# Variants of an antibody Fv against a cysteine methyltransferase

The target is a cysteine methyltransferase from Gryllotalpicola.

Target sequence: MLPAHGLRAGRRDQLRRHHRQARPVSRAADNDRRGLREYEAAGQFEADAFAEAVLDIVAQIPPGLVMSYGGIAAELGSRASRQVGKVMAHYGSEVPWWRVVHSDGRPADGHEDEALASYRAEGTPLRHSPSGYRIAMRDATWRR

Starting Fv, with heavy and light chains each numbered sequentially: VH: QITLKESGPTLVKPTQTLTLTCTVSGFDLAGYSIHWIRQPPGKALEWLGVIWNEVNPKYNAAFMSRLTITKDNSKNQVVLTMNNMDPVDTATYYCARRGRLIRAVKYWGQGTLVTVSS VL: DIQMTQSPSSLSASVGDRVTITCKASQDIDDVLAWYQQKPGKAPKLLIYDASTRATGVPDRFSGSGYGTDFTFTISSLQPEDIATYFCQQNKKKVKTFGQGTKLEIK

Modelled complex:
Amino acid sequence: MLPAHGLRAGRRDQLRRHHRQARPVSRAADNDRRGLREYEAAGQFEADAFAEAVLDIVAQIPPGLVMSYGGIAAELGSRASRQVGKVMAHYGSEVPWWRVVHSDGRPADGHEDEALASYRAEGTPLRHSPSGYRIAMRDATWRR
Amino acid sequence: QITLKESGPTLVKPTQTLTLTCTVSGFDLAGYSIHWIRQPPGKALEWLGVIWNEVNPKYNAAFMSRLTITKDNSKNQVVLTMNNMDPVDTATYYCARRGRLIRAVKYWGQGTLVTVSS
Amino acid sequence: DIQMTQSPSSLSASVGDRVTITCKASQDIDDVLAWYQQKPGKAPKLLIYDASTRATGVPDRFSGSGYGTDFTFTISSLQPEDIATYFCQQNKKKVKTFGQGTKLEIK
């Protein structure tokens, strides 16, 4: 009953994915219908559409400002912040990935030192402590 | 249509500085990184560096002492500057962008051959 | 940096032959491996990404496989227009590296 749909919703012909049924998809511990199905089945069109929408938002975040994973999900009418994280982990290197952060101000996991250089260059508001730094989310969150 | 095009001199004398401009269209440069890659005649591709925003480049260590990449989003341009050119730097130079949902460089400029000779 | 070693450096084959090129990474790159075709005087053309996914418009005869450090690129039935140099590239790390290339000629 969970067919690979192959159906292209809302896509132009040059972006149609009607022949991509064999594409590998990542598995998640959480079987959220949007994330997992978007990757595994005919929801490849929906997964691609979601991924493109996430990347479009990230590409628009101004220098010196950030959004949280949950904030991006909310902009898309979604509560699937974990799925935003998967898109960023998989595709994020092509966009200003350091501008996507945790809601508590932590940078992307495993990239804190590299991201810091970008925050300093862009004037992103930070909070510092002996144990590390955080984005000052009250001052740095981009509101669209 | 996404396009990238390299422009600049095709002949440079040893010790001079090379400046190449990558002009892009069909996408918003502000939201994307641009890579520079070169290929000496008959040899392998060499990745030179990438620029994420106007002030945050990453360079191949072999070139970083001579290499500057800058990005001007309002002009849709990325500029490569390489100091102290030598005949071994003769190559075709490309600017390039990754695909949106593709973990690989997909969009290449046509390339420009830069010859370094007296 | 991650070194990418291709084998063979060159090969000659007949139309219709099955051609196999290998690429070995010096470190684990999962499946973040691309294959490019390059004809003289032209920019590289992306054929395969994520080790096994064909780029749009790439003929079925081109395929790839592998995970980790060992990768294989296959042309199932060589055509005359497949004369080119083929490169692998890792895109797992921020500093990108290419294989040295495999020059393919038709007998």

Every structure and every effect on binding described here is a computed prediction, not a measurement.

Round 1. With heavy N53D, predicted affinity climbs far above that of the starting design. In CDR-H2, heavy Asn53 rests against target Trp98 and hydrogen-bonds to target Glu122. Aspartate instead forms a salt bridge with target Arg99, and the Fv resettles, bringing heavy Val55 onto target Pro63 and heavy Arg103 onto target Tyr91. These gains seem to outweigh having a negative charge near target Glu122. This variant becomes the reference, the best design so far.

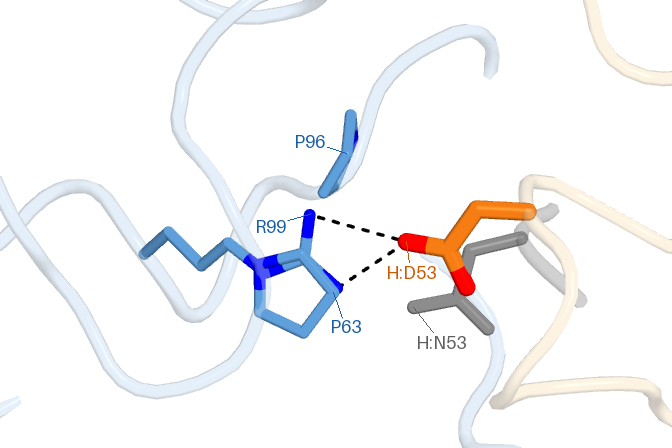
Heavy N53D by target Pro63, Pro96 and Arg99 (blue), with the old side chain in gray, the new in orange and the old binder overlaid on the new pose. These views use one predicted model apiece and draw its polar contacts as dashes; the text follows the consensus of the predictions, so the two can differ.

Round 2. The swap is heavy D53W, and the result is predicted to bind far more loosely than the reference. The variant cannot be placed reliably on the target, so its contacts are unknown. Tryptophan has no charge to pair with target Arg99 and may be too bulky here. Heavy Asp53 stays.

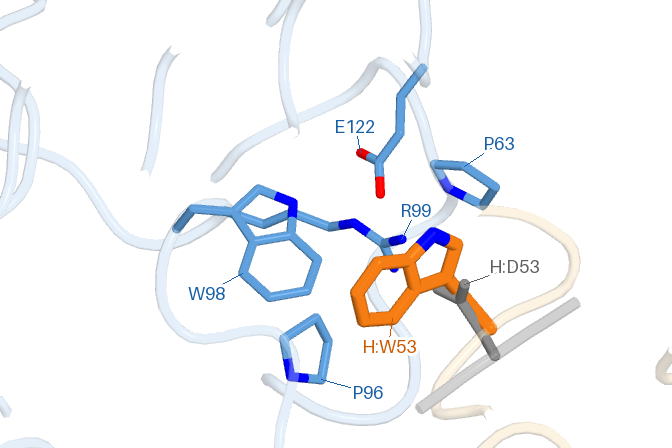
Heavy D53W, with target Pro63, Trp98, Arg99 and Glu122.

Round 3. For heavy P57Y, heavy K58R and light K94F together, the direction of predicted binding is sharply downward. In CDR-L3, light Lys94 has a salt bridge to target Glu114, which phenylalanine only grazes. In CDR-H2, heavy position 57 makes no lasting contact either way, and heavy Arg58 just brushes target Ser118. Heavy Arg103 also leaves target Tyr91. The lost charge pair is a plausible cause, but the swaps are not separated, and none is kept.

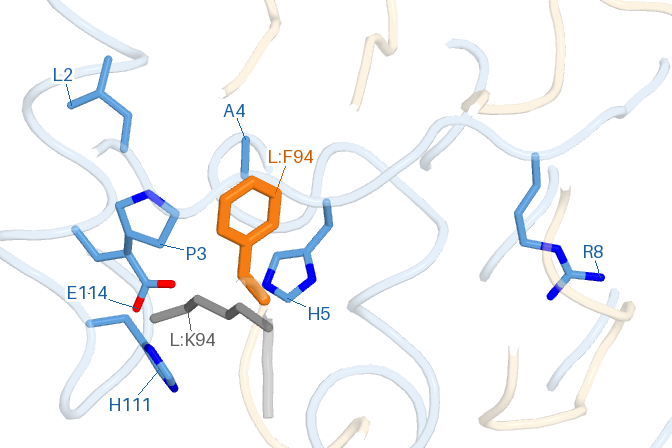
Light K94F, with target His5, Arg8, His111 and Glu114.

Round 4. Heavy R98K appears inconsequential for predicted binding. This CDR-H3 arginine hydrogen-bonds to target Ser93 and lies against target Glu94. Lysine stays against Glu94 and forms a salt bridge with it, but gives up the hydrogen bond, which looks like an even trade. The reference is unchanged.

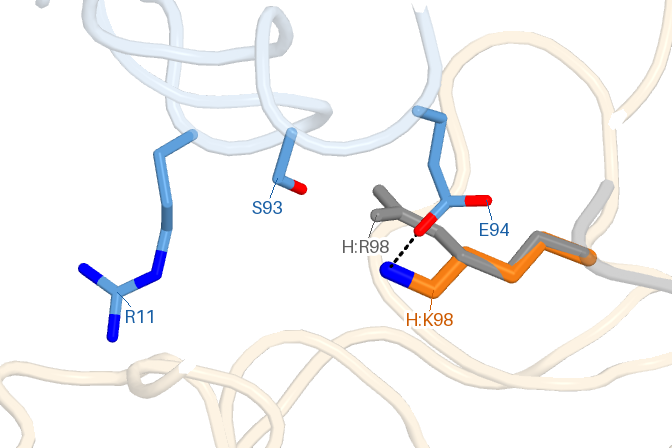
Heavy R98K, with target Arg11, Ser93 and Glu94.

Round 5. When heavy R103M is made, modelled affinity falls steeply. Like the arginine, methionine at this CDR-H3 position lies against target His90 and Tyr91, and it also reaches target Glu94, so the contacts do not explain the loss. Arginine's charge or its hydrogen-bonding ability may matter on this acidic surface. Heavy Arg103 stays.

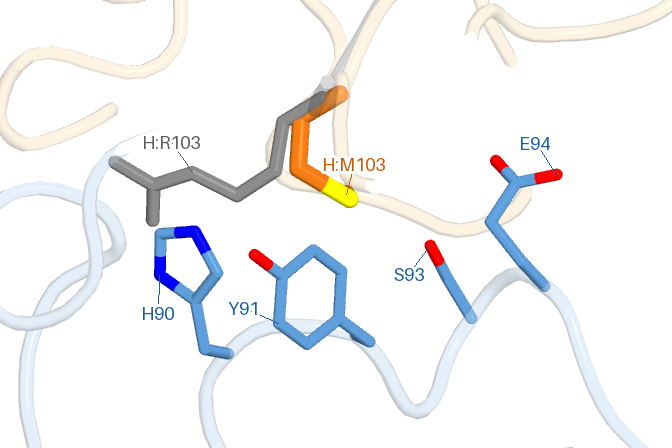
Heavy R103M by target His90, Tyr91, Ser93 and Glu94, with the old binder overlaid on the new pose.

Round 6. Heavy R98F appears beneficial to predicted binding. Phenylalanine loses the hydrogen bond to target Ser93 but remains against target Glu94 as the Fv adjusts its position. No added contact accounts for the gain. Since lysine does no better than arginine despite its salt bridge, a flat, rigid ring may be more useful here than a flexible, charged chain. The variant becomes the reference.

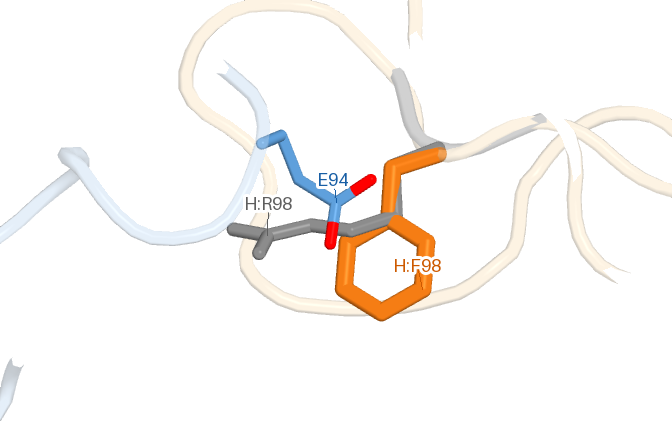
Heavy R98F by target Glu94, with the old binder overlaid on the new pose.

Round 7. The swap is light K94W, and the result is expected to bind about as tightly as the reference. The salt bridge from light Lys94 to target Glu114 gives way to a hydrogen bond from tryptophan. This suggests that a neutral donor can stand in for the charge, which the phenylalanine side chain of round 3 cannot do. The reference keeps its lysine.

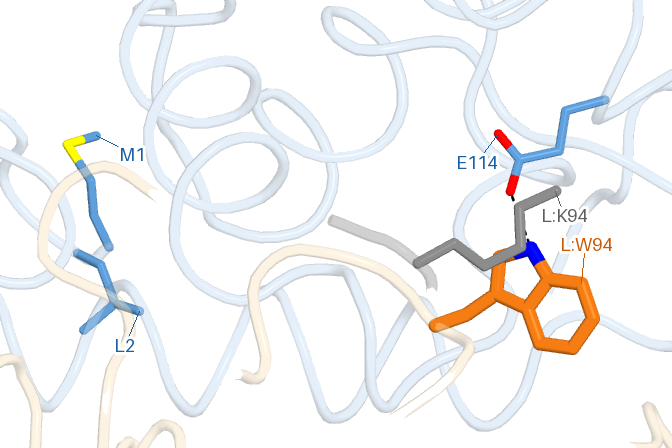
Light K94W, with target Met1, Leu2 and Glu114.

Round 8. Heavy F98R, heavy R100Q and light K94F together send predicted binding sharply downward. In CDR-H3, heavy Gln100 still meets target Glu52 but lacks arginine's salt bridge to target Asp56, while light Phe94 loses hold of target Glu114. Heavy Arg98 stays against target Glu94 but undoes the favorable swap of round 6. The two missing salt bridges probably add to that cost, in unknown shares. The reference stands.

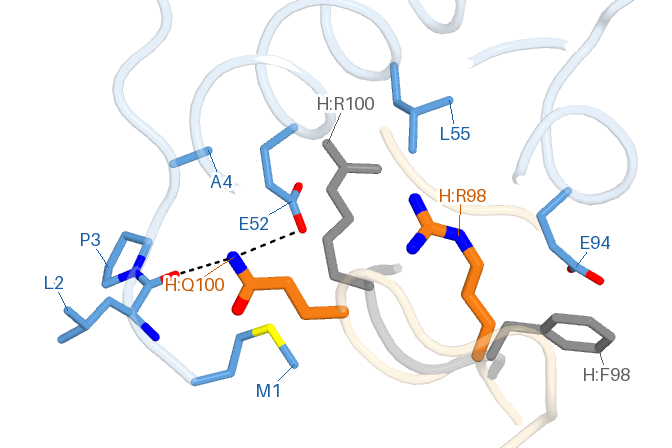
Heavy R100Q and F98R by target Glu52, Leu55 and Glu94, with the old binder overlaid on the new pose.

Round 9. With heavy D53S, heavy I102L and light S52D, computed affinity drops. Heavy Ser53 reaches target Arg99 through a hydrogen bond in place of the salt bridge. In CDR-H3, heavy Leu102 loses isoleucine's faint touch on target Tyr91, and light position 52, in CDR-L2, has no stable partner before or after. Heavy Arg100 also moves from target Glu52 to Leu55. Losing the charge opposite target Arg99 would fit rounds 1 and 2 as an explanation, though it is not isolated here. All three swaps are dropped.

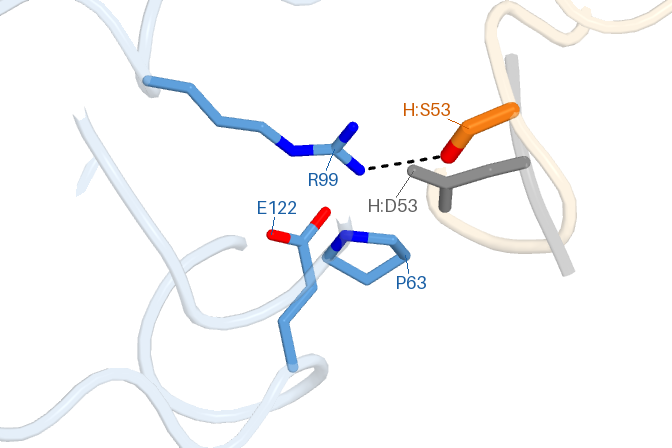
Heavy D53S, with target Pro63, Arg99 and Glu122.

Round 10. Light D31L appears to make little difference to predicted binding. Neither aspartate nor leucine at this CDR-L1 position engages the target consistently, which may be why so different a side chain is tolerated. Heavy Arg100 again trades target Glu52 for Leu55, so that movement alone is unlikely to explain round 9. The swap is not kept.

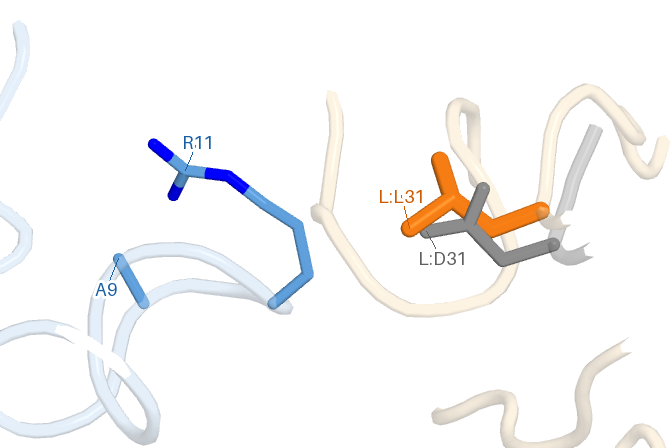
Light D31L, with target Ala9 and Arg11.

Round 11. The swaps are heavy V55A, heavy I102L and light K96E, and the result is predicted to bind more tightly than the reference. In CDR-H2, heavy Val55 sits against target Pro63 and Glu122, whereas alanine only skims target Ala121 and Glu122. Heavy Leu102 again lacks the faint contact with target Tyr91. In CDR-L3, light Glu96 puts a negative charge near target Glu94, where lysine had no regular partner.

None of this looks favorable locally, but the Fv repositions. Heavy Lys58 gains a salt bridge to target Glu114, heavy Arg100 meets target Leu55, and heavy Arg103 hydrogen-bonds to target His90. The benefit may come from this new fit, and no single swap can be credited. All three enter the reference.

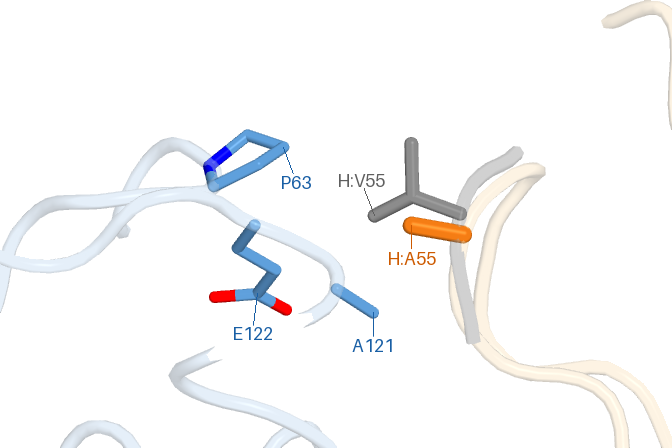
Heavy V55A, with target Pro63, Ala121 and Glu122.

Round 12. For heavy S33A, predicted binding stays about level. This CDR-H1 serine hydrogen-bonds to target Glu94, and alanine simply rests against the same residue. The hydroxyl seems dispensable, perhaps because heavy His35 also bonds to that glutamate. The reference keeps heavy Ser33.

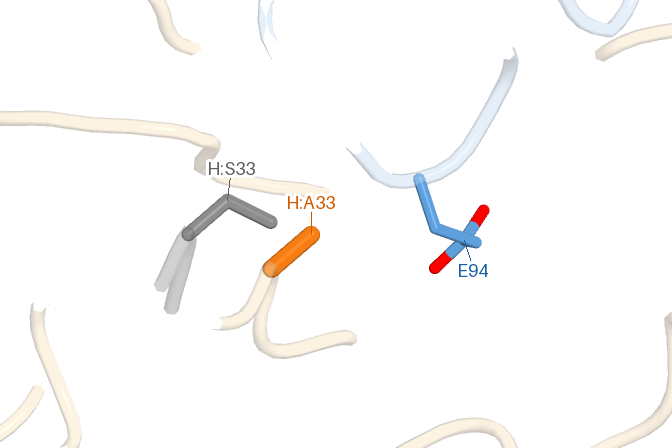
Heavy S33A, with target Glu94.

Round 13. When heavy L101M, light Y49L and light E96R are made, expected affinity declines. In CDR-H3, heavy Met101 touches the same target residues as leucine: Asp48, Ala51, Glu52 and Tyr91. Light position 49, in the framework, makes no sustained target contact either way. Light Arg96 replaces a like-charge approach to target Glu94 with a salt bridge, and heavy Trp52 gains target Pro96.

As the Fv moves, however, heavy Trp52 loses its hydrogen bond to the backbone of target Ser93, heavy Lys58 its bridge to target Glu114, and heavy Arg103 its bond to target His90. Those losses may outweigh the new charge pair, whichever swap causes them. None is kept.

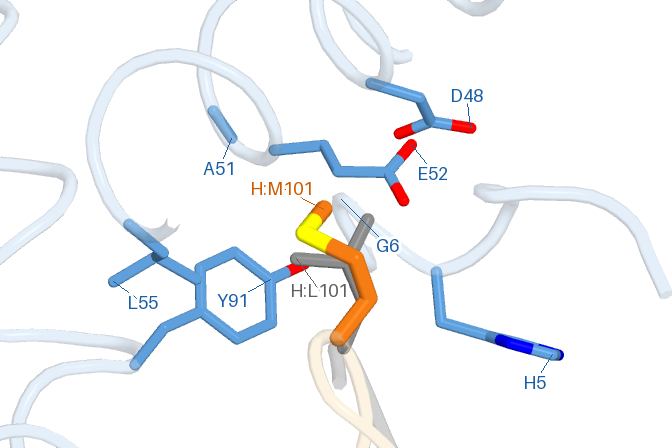
Heavy L101M, with target Asp48, Ala51, Glu52, Leu55 and Tyr91.

Round 14. Heavy G31L, H35N and R103F together appear highly detrimental to predicted binding. In the reference's CDR-H1, heavy Gly31 lightly touches target Ala59 and heavy His35 hydrogen-bonds to target Glu94, while heavy Arg103 holds target His90 and Tyr91. The variant has no dependable placement from which to read new contacts. Round 5 makes the lost arginine a suspect, but added bulk at heavy position 31 or a shorter reach at 35 could contribute. The reference stands.

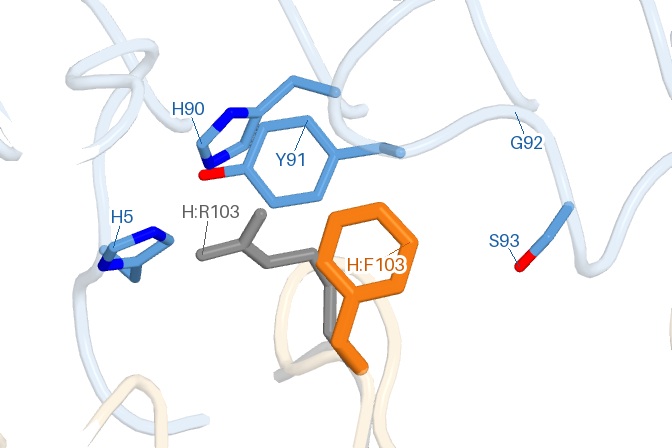
Heavy R103F by target His90, Tyr91 and Ser93, with the variant overlaid on the earlier design's pose.

Round 15. The swap is light S52I, and its modelled binding is about as tight as the reference's. Neither side chain has a stable target partner, as with aspartate in round 9, so this CDR-L2 position probably lies outside the working interface. The swap is not carried forward.

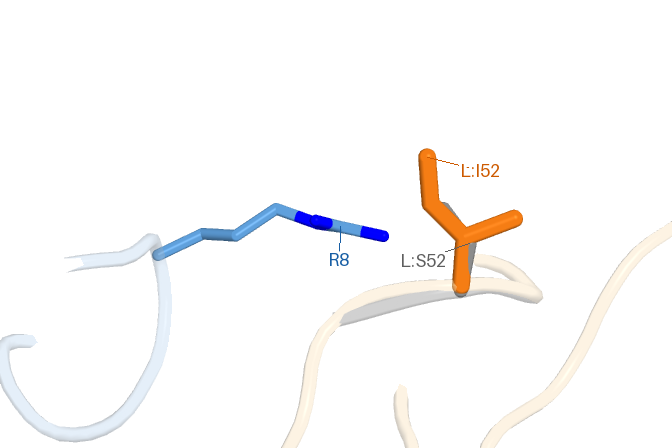
Light S52I by target Arg8, with the old binder overlaid on the new pose.

The highest-ranked design is the round 11 variant, carrying heavy N53D, V55A, R98F and I102L with light K96E. Its interface is modelled with confidence, and it is predicted to bind far better than the starting Fv.

Final sequence: VH: QITLKESGPTLVKPTQTLTLTCTVSGFDLAGYSIHWIRQPPGKALEWLGVIWDEANPKYNAAFMSRLTITKDNSKNQVVLTMNNMDPVDTATYYCARFGRLLRAVKYWGQGTLVTVSS VL: DIQMTQSPSSLSASVGDRVTITCKASQDIDDVLAWYQQKPGKAPKLLIYDASTRATGVPDRFSGSGYGTDFTFTISSLQPEDIATYFCQQNKKKVETFGQGTKLEIK

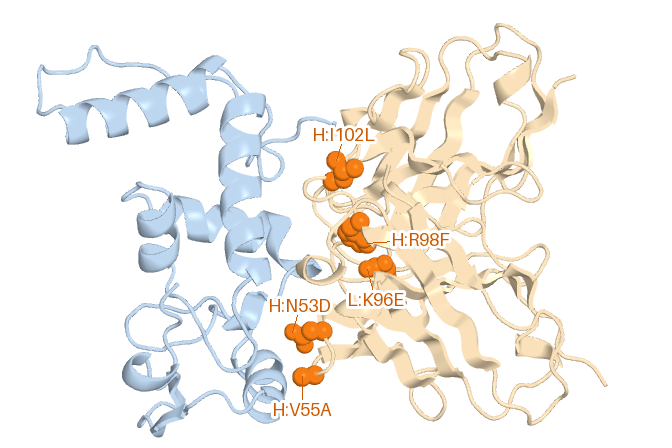
The whole final complex, with the target in pale blue, the binder in pale orange and side chains that differ from the start as orange spheres.

The predictions favor an interface carried mainly by CDR-H2 and CDR-H3. Single swaps give the clearest support to aspartate at heavy 53, opposite target Arg99, to arginine at heavy 103, against target His90 and Tyr91, and to phenylalanine at heavy 98, against target Glu94.

Other preferences rest on modelled contacts and combined swaps. The acidic target helix spanning Asp48 to Asp56 takes hydrophobic heavy Leu101 and positive heavy Arg100. Heavy Trp52 supplies a large ring against target Glu94, Val95 and Trp98, along with bonds to the target backbone. Polar heavy Asn56 bonds to target Ser118 and Glu122, and heavy Lys58 pairs with target Glu114. Target Glu94 receives hydrogen bonds from heavy His35 and Ser33 and, in the final model, a salt bridge from light Lys94.

The predictions tolerate alanine at heavy 33, tryptophan at light 94 and hydrophobic residues at light 31 and 52. They disfavor neutral or bulky residues at heavy 53, hydrophobic replacements for heavy Arg103, and combinations that strip salt bridges from target Asp56 or Glu114. They also caution against judging a charge pair alone: the design with light Glu96 near target Glu94 outranks a variant that forms a salt bridge there but loses polar contacts elsewhere.